# A helical minibinder against a TlpA family disulfide reductase

The surface this binder covers is built mostly from loops, which present a tryptophan, several small or aliphatic side chains, and a scattering of charges. It belongs to a TlpA family protein disulfide reductase from Halobacteria.

Target sequence: MEPLDVETIDASGSSDGTVTVPQRGQVTVLELFATWCSVCESMMSELTTAHERLGDEVQFVSVTNEPLGETVTRADVSAWWTDHEGAWTLGADTGLTLTQRLDAKGVPYTVVFDADNRITWSHRGRTDASKLETVVERARTE

Starting binder, 92 residues: SLLERVLAIKRRLRRIRQDKRRTRSESLAELREIAEEFLELAEEVGYDEEVEEAVEEVRAARASEVVKVLRQLEYELAKIEAIVRRNRRAQQ

Predicted structure:
């Protein structure tokens, strides 16, 4: 996949700006989520565990594809992130460019890219930390 | 047009969000009506599986959950709007 610049949100582990996703030369874990999504809330503990175990060499990015504005604001997303102990890069796909390129049709949606920006694994729905670690390790060695 | 129908639903959802005089029960009742119309639109566009899930959430929702299901419907509508706009460009 050709990399995209994704807008980022100031929150724990994340600052306002942009991030390139996926980043060539790294394995990338990308999570699409929405703050209304209860399964996405439950995924945060699994993502936290995987993030802690896999370390900083893996790019972790969570991106909300909610329409940000009057109903859901950047501050609402930042508060949600803090409430669920997020500690890595937090972005927004307000133009839906990333969502459309991935053909993502629901949340949570998890994608793993290898160091050459190829999708090696994707899943709609809940994923536990050990499964995620397994697919990331495969992306590192293959 | 499909886009006009999308924008009409969007305006109805915005009115529910902005009208402070409505009770949560009144808002939920209108959300249920909108959800049914929205499912018909989603079927015409081929994005109905995701909207069926959202409609089930609206049908099951309690009044305390009205903000959550409103956000979910707005989320799905944004996806359909993107599909409809993309399809219009492809036809030009």
């Amino acid at each position: 996949m050709e990399p995209l610049d994704v807008e980022t949100i100031d929150a724990s582990g994340s600052s306002d700006g942009t991030v390139t996703v996926p980043q060539r030369g790294q394995v990338t874990v990308l999570e699409l989520f929405a703050t209304w999504c209860s399964v996405c809330e439950s995924m945060m503990s699994e993502l936290t565990t995987a993030h802690e175990r896999l370390g900083d060499e893996v790019q972790f990015v969570s991106v909300t594809n909610e329409p940000l504005g009057e109903t859901v604001t950047r501050a609402d997303v930042s508060a949600w992130w803090t409430d669920h102990e997020g500690a890595w890069t937090l972005g927004a796909d307000t133009g839906l460019t990333l969502t459309q390129r991935l053909d993502a049709k629901g949340v949570p949606y998890t994608v793993v890219f290898d160091a050459d920006n190829r999708i090696t694994w994707s899943h709609r729905g809940r994923t536990d930390a050990s499964k995620l670690e397994t697919v990331v390790e495969r992306a590192r060695t293959e | 047009s499909l886009l006009e129908r999308v924008l009409a639903i969007k305006r109805r959802l915005r009115r529910i969000r902005q009208d402070k005089r409505r009770t949560r029960s009144e808002s939920l009742a209108e959300l249920r009506e909108i959800a049914e119309e929205f499912l018909e639109l989603a079927e015409e566009v081929g994005y109905d599986e995701e909207v069926e899930e959202a409609v089930e959430e609206v049908r099951a929702a309690r009044a305390s959950e009205v903000v959550k299901v409103l956000r979910q419907l707005e989320y799905e509508l944004a996806k359909i709007e993107a599909i409809v706009r993309r399809n219009r460009r492809a036809q030009q």

Binder helix 4 makes most of the contacts, lying across target Trp36 and the stretch from Asn65 to Val72. Helix 1 reaches target Glu70 and Thr71, while helix 3 meets target Lys105 and Arg124.

All structures and effects described here come from computational prediction, not measurement. Each trial changes the best design so far, called the reference, and is compared with it.

## Trial 1: Tyr75 to His

Changing binder Tyr75 to His is predicted to destabilize the complex greatly. From helix 4, the tyrosine packs against target Ala34, Trp36, Asn65, Glu66 and Val107 and hydrogen-bonds to Asn65. The variant has no reliable placement, suggesting that this reference depends on contacts a smaller, more polar ring cannot supply.

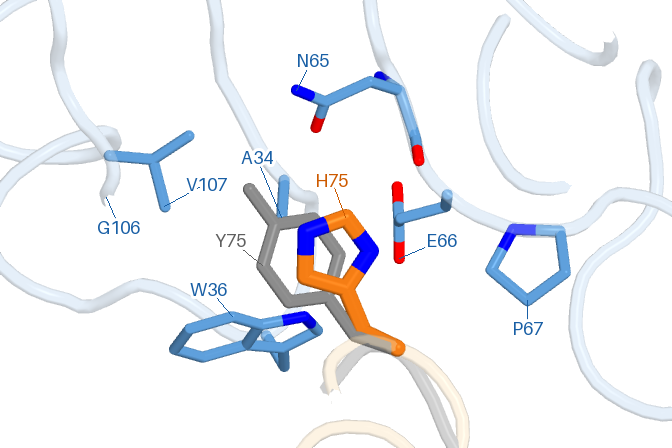
Tyr75 (gray) to His (orange), overlaid on the earlier pose, with target residues including Trp36 and Asn65 in blue. Throughout, dashed lines are the polar contacts of just the one model drawn; some don't hold up in repeat predictions, and the text doesn't count them.

## Trial 2: Arg14 to Ile

Isoleucine in place of binder Arg14 is predicted to destabilize the complex. This helix 1 arginine forms a salt bridge with target Glu70, which a hydrocarbon side chain cannot do. The lost charge may matter, but the variant's pose is too uncertain to tell.

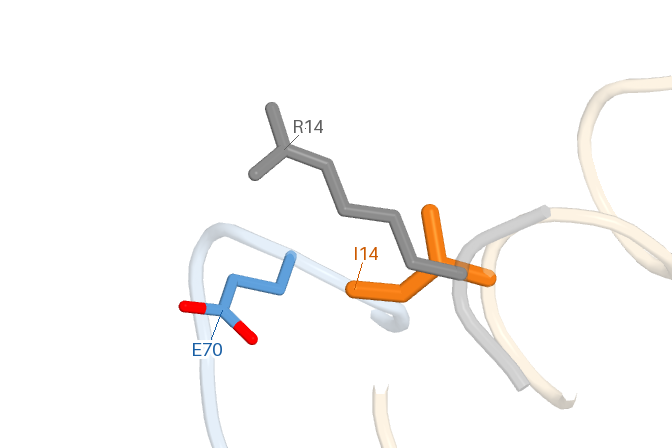
Arg14 to Ile, with target Glu70.

## Trial 3: Gln72 to Arg

Changing binder Gln72 to Arg is predicted to stabilize the complex, and the variant becomes the reference. Both side chains reach from helix 4 to target Trp36. Arginine's flat, cationic end may suit the aromatic ring better, enough to offset the like charge of nearby target Arg124.

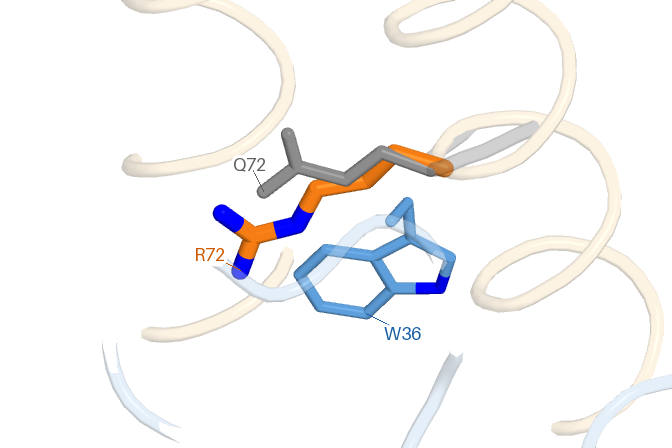
Gln72 to Arg, with target Trp36.

## Trial 4: Tyr75 to Lys

With binder Tyr75 changed to Lys, a large destabilization is predicted. No dependable pose emerges. A flexible, charged chain is probably a poor substitute for the ring's broad packing around target Trp36 and Asn65.

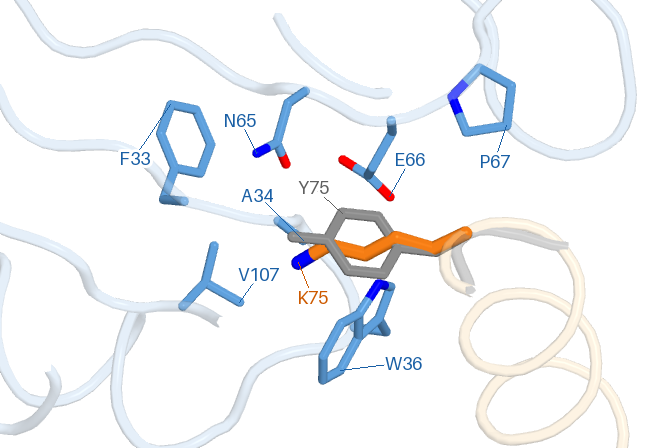
Tyr75 to Lys, overlaid on the earlier pose, with target Ala34, Trp36, Asn65 and Glu66.

## Trial 5: Arg72 to Asp

Replacing binder Arg72 with Asp is predicted to destabilize the complex severely. An acid might seem a better neighbor for target Arg124, yet the binder can no longer be placed with confidence. Reaching target Trp36, as both glutamine and arginine do, appears more important.

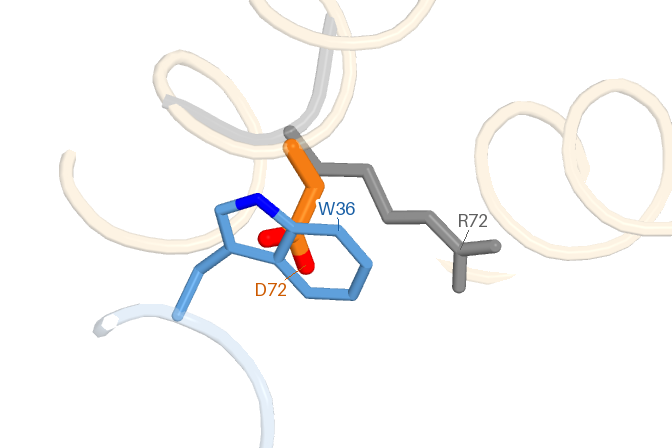
Arg72 to Asp, overlaid on the earlier pose, with target Trp36.

## Trial 6: Glu50 to Pro and Arg71 to Ala

Together, the binder changes Glu50 to Pro and Arg71 to Ala are predicted to destabilize the complex. On helix 3, proline keeps contact with target Lys105 but gives up Gly106 and a salt bridge to Arg124. On helix 4, alanine keeps target Trp36 but loses Thr71, Val72 and a salt bridge to Asp76. Binder Arg17 also loses its bonds to target Glu70 and Thr71. Neither change can be blamed alone.

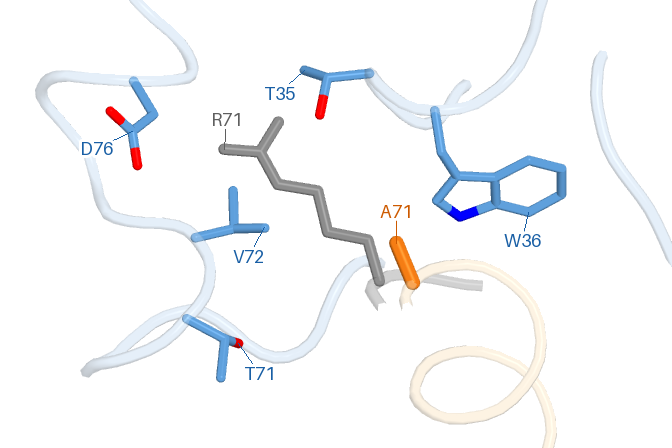
Arg71 to Ala, with target Trp36, Thr71, Val72 and Asp76.

## Trial 7: Lys79 to Arg

Changing binder Lys79 to Arg leaves predicted stability about the same, so the reference stands. In the reference, this helix 4 lysine hydrogen-bonds to the backbone of target Lys105, whereas arginine only grazes Ala104 and Lys105. Gains and losses elsewhere along the helix may cancel out.

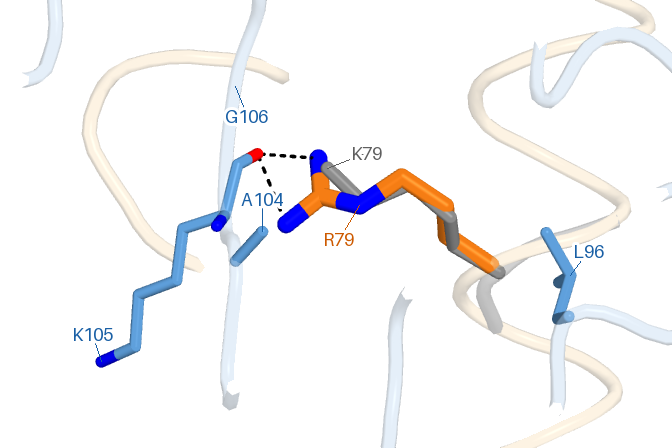
Lys79 to Arg, with target Leu96, Ala104 and Lys105.

## Trial 8: Tyr75 to Thr

Threonine in place of binder Tyr75 is predicted to destabilize the complex greatly. The variant has no trustworthy pose. Its short side chain presumably cannot span the tyrosine's patch, and the rest of this interface seems unable to compensate.

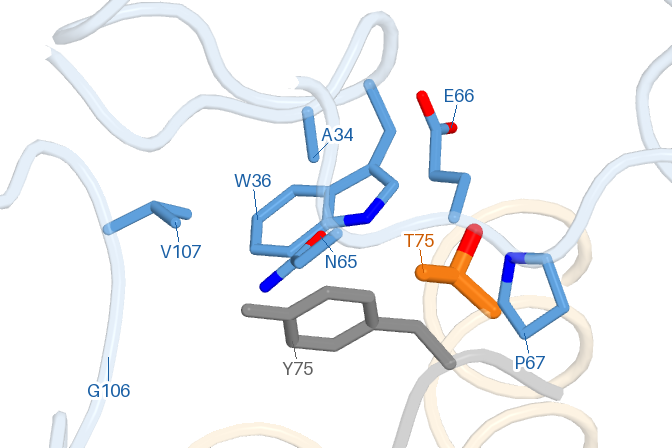
Tyr75 to Thr, with target Ala34, Trp36, Asn65 and Val107.

## Trial 9: Arg71 to Lys

Changing binder Arg71 to Lys is predicted to stabilize the complex greatly, giving a new reference. Lysine retains the packing against target Trp36, Thr71 and Val72, without the salt bridge to Asp76. Binder Glu74 gains a hydrogen bond to the backbone of target Thr71, and like-charge approaches to target Glu70 and Arg124 disappear. The benefit may therefore lie in how the neighbors settle.

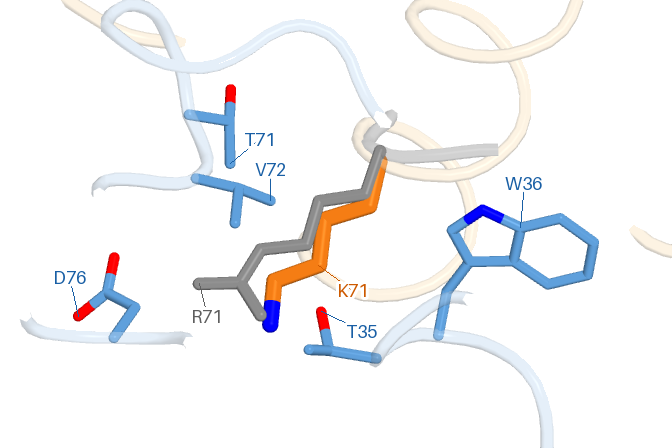
Arg71 to Lys, with target Trp36, Thr71, Val72 and Asp76.

## Trial 10: Lys71 to Ala

Shortening binder Lys71 to Ala is predicted to destabilize the complex. Alanine touches target Trp36 but not Thr71 or Val72. Binder Glu74 loses its new hydrogen bond and binder Arg17 its salt bridge to target Glu70, suggesting a looser hold on that loop.

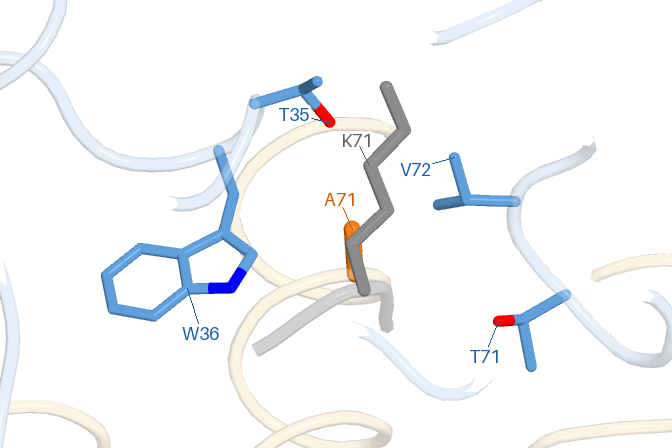
Lys71 to Ala, with target Trp36, Thr71 and Val72.

## Trial 11: Lys68 to Arg

Predicted stability is essentially unchanged when binder Lys68 becomes Arg, and the change is not kept. Both residues rest against target Trp36 from helix 4. Only lysine hydrogen-bonds to target Ser38, so that bond appears dispensable.

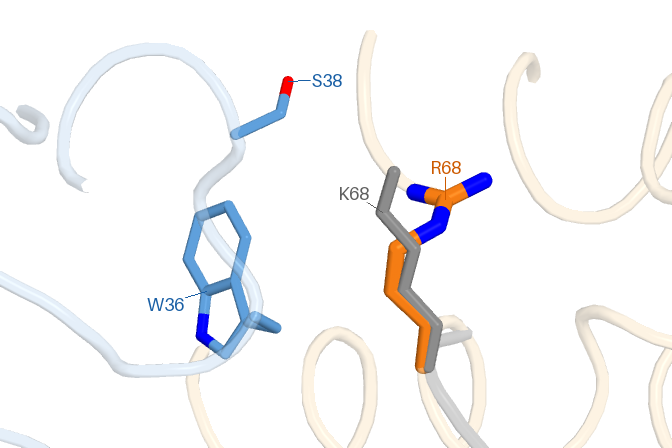
Lys68 to Arg, with target Trp36 and Ser38.

## Trial 12: Lys79 to Ile

Changing binder Lys79 to Ile is predicted to stabilize the complex, and the change is carried forward. The hydrogen bond to the backbone of target Lys105 gives way to packing against target Leu96. A branched hydrophobic residue plausibly suits that leucine better than lysine or arginine does.

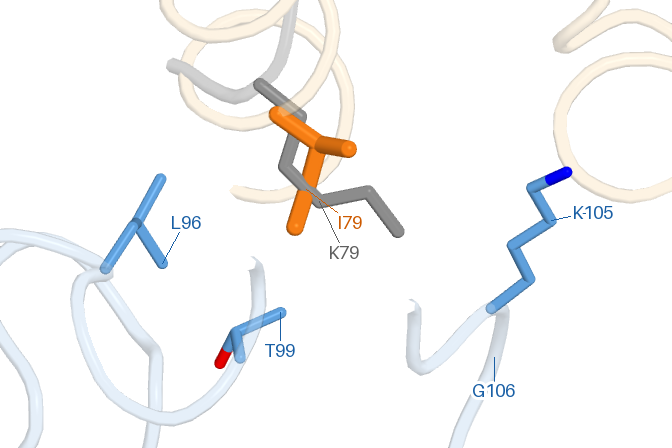
Lys79 to Ile, with target Leu96, Thr99 and Lys105.

## Trial 13: Tyr75 to Thr

On this reference, binder Tyr75 to Thr has little predicted effect on stability, and tyrosine stays. Threonine covers less of the target, but packs against Trp36 and Asn65 and hydrogen-bonds to Trp36. Binder Ala82 also gains contact with target Gln100. Since trial 8, the binder has acquired Lys71 and Ile79, which may lessen its dependence on the ring.

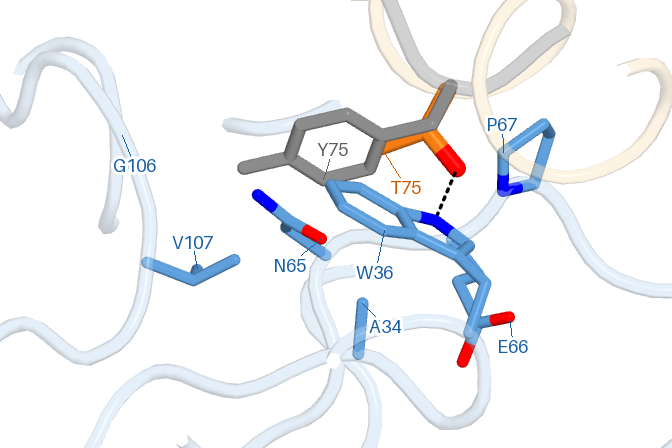
Tyr75 to Thr, with target Ala34, Trp36, Asn65 and Glu66.

## Trial 14: Lys71 to Ala

Binder Lys71 to Ala is now predicted to leave stability much as it is, and is not adopted. Alanine keeps target Thr71 while losing Trp36 and Val72, and binder Arg14 loses its salt bridge to target Glu70. Unlike in trial 10, binder Arg17 keeps its own bridge. Binder Ile79, the only sequence difference, may be steadying the pose.

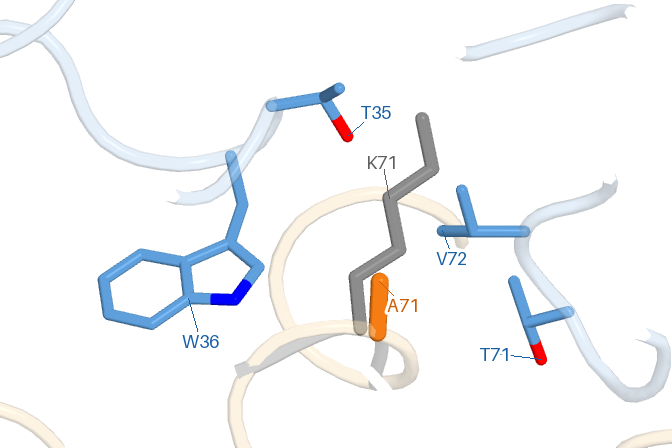
Lys71 to Ala, with target Thr35, Trp36, Thr71 and Val72.

## Trial 15: Glu57 to Asp

Changing binder Glu57 to Asp is predicted to be roughly neutral for the complex, so the reference holds. Neither acid at this helix 3 position makes lasting contact with the target.

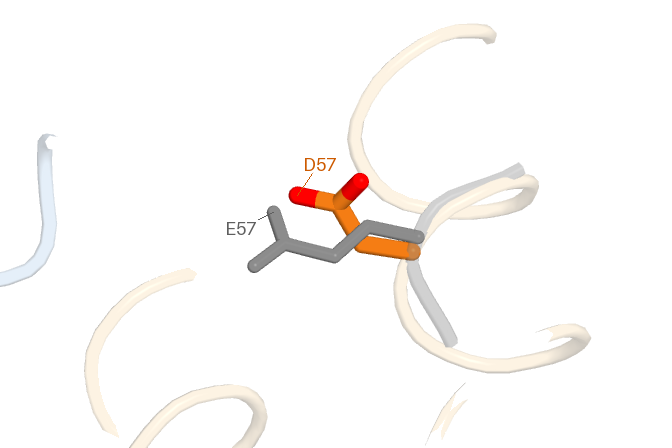
Glu57 to Asp, with no target residue near enough to draw.

## Trial 16: Lys71 to Ser

Serine in place of binder Lys71 is predicted to destabilize the complex sharply. Of the lysine's target partners, only Trp36 remains. Binder Arg17 loses its bridge to target Glu70, and binder Glu74 its bond to the backbone of target Thr71. Since alanine is tolerated on this reference, size alone is no explanation; serine's polarity or weaker helix preference may contribute.

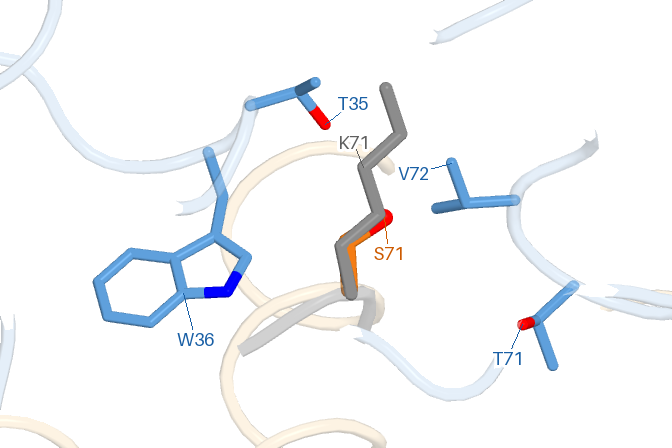
Lys71 to Ser, with target Trp36, Thr71 and Val72.

## Trial 17: Asp48 to Glu and Lys71 to Ala

Combining binder Asp48 to Glu with Lys71 to Ala is predicted to stabilize the complex, and both changes are kept. Alanine packs against target Trp36 and Thr71, giving up Val72. Neither acid at position 48, on helix 3, contacts the target consistently. Alanine alone is neutral in trial 14, which points to Glu48 or the combination, but the contacts do not explain the gain.

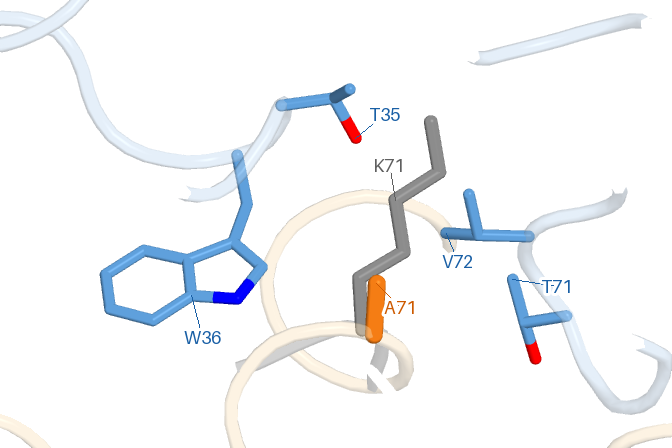
Lys71 to Ala, with target Thr35, Trp36, Thr71 and Val72.

## The final design

The best design is that of trial 17, carrying Asp48 to Glu, Arg71 to Ala, Gln72 to Arg and Lys79 to Ile. Its interface is confidently modelled, and its complex is predicted to be far more stable than the starting one.

Final sequence: SLLERVLAIKRRLRRIRQDKRRTRSESLAELREIAEEFLELAEEVGYEEEVEEAVEEVRAARASEVVKVLARLEYELAIIEAIVRRNRRAQQ

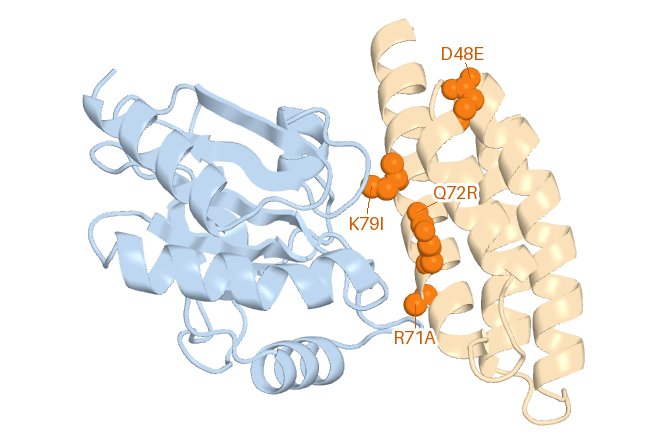
The whole final complex, with the target pale blue, the binder pale orange and side chains that differ from the start as orange spheres.

## What this target wants from a binder

The predictions favor a helix that surrounds target Trp36 using binder positions 68, 71, 72 and 75. Lysine and arginine serve about equally at 68, and arginine does best of those tried at 72. Tyrosine is the dependable choice at 75, with threonine tolerated only in an improved interface. At 79, hydrophobic isoleucine against target Leu96 is preferred to a positive charge.

Binder position 71 depends on context: lysine is favored over arginine, and alanine becomes acceptable once Ile79 is present. Every variant there that is predicted to destabilize the complex also loses the salt bridge from binder Arg17 to target Glu70, so that link seems worth preserving.

In the backgrounds tried, the predictions disfavor histidine or lysine at binder position 75, aspartate at 72, serine at 71 and isoleucine at 14.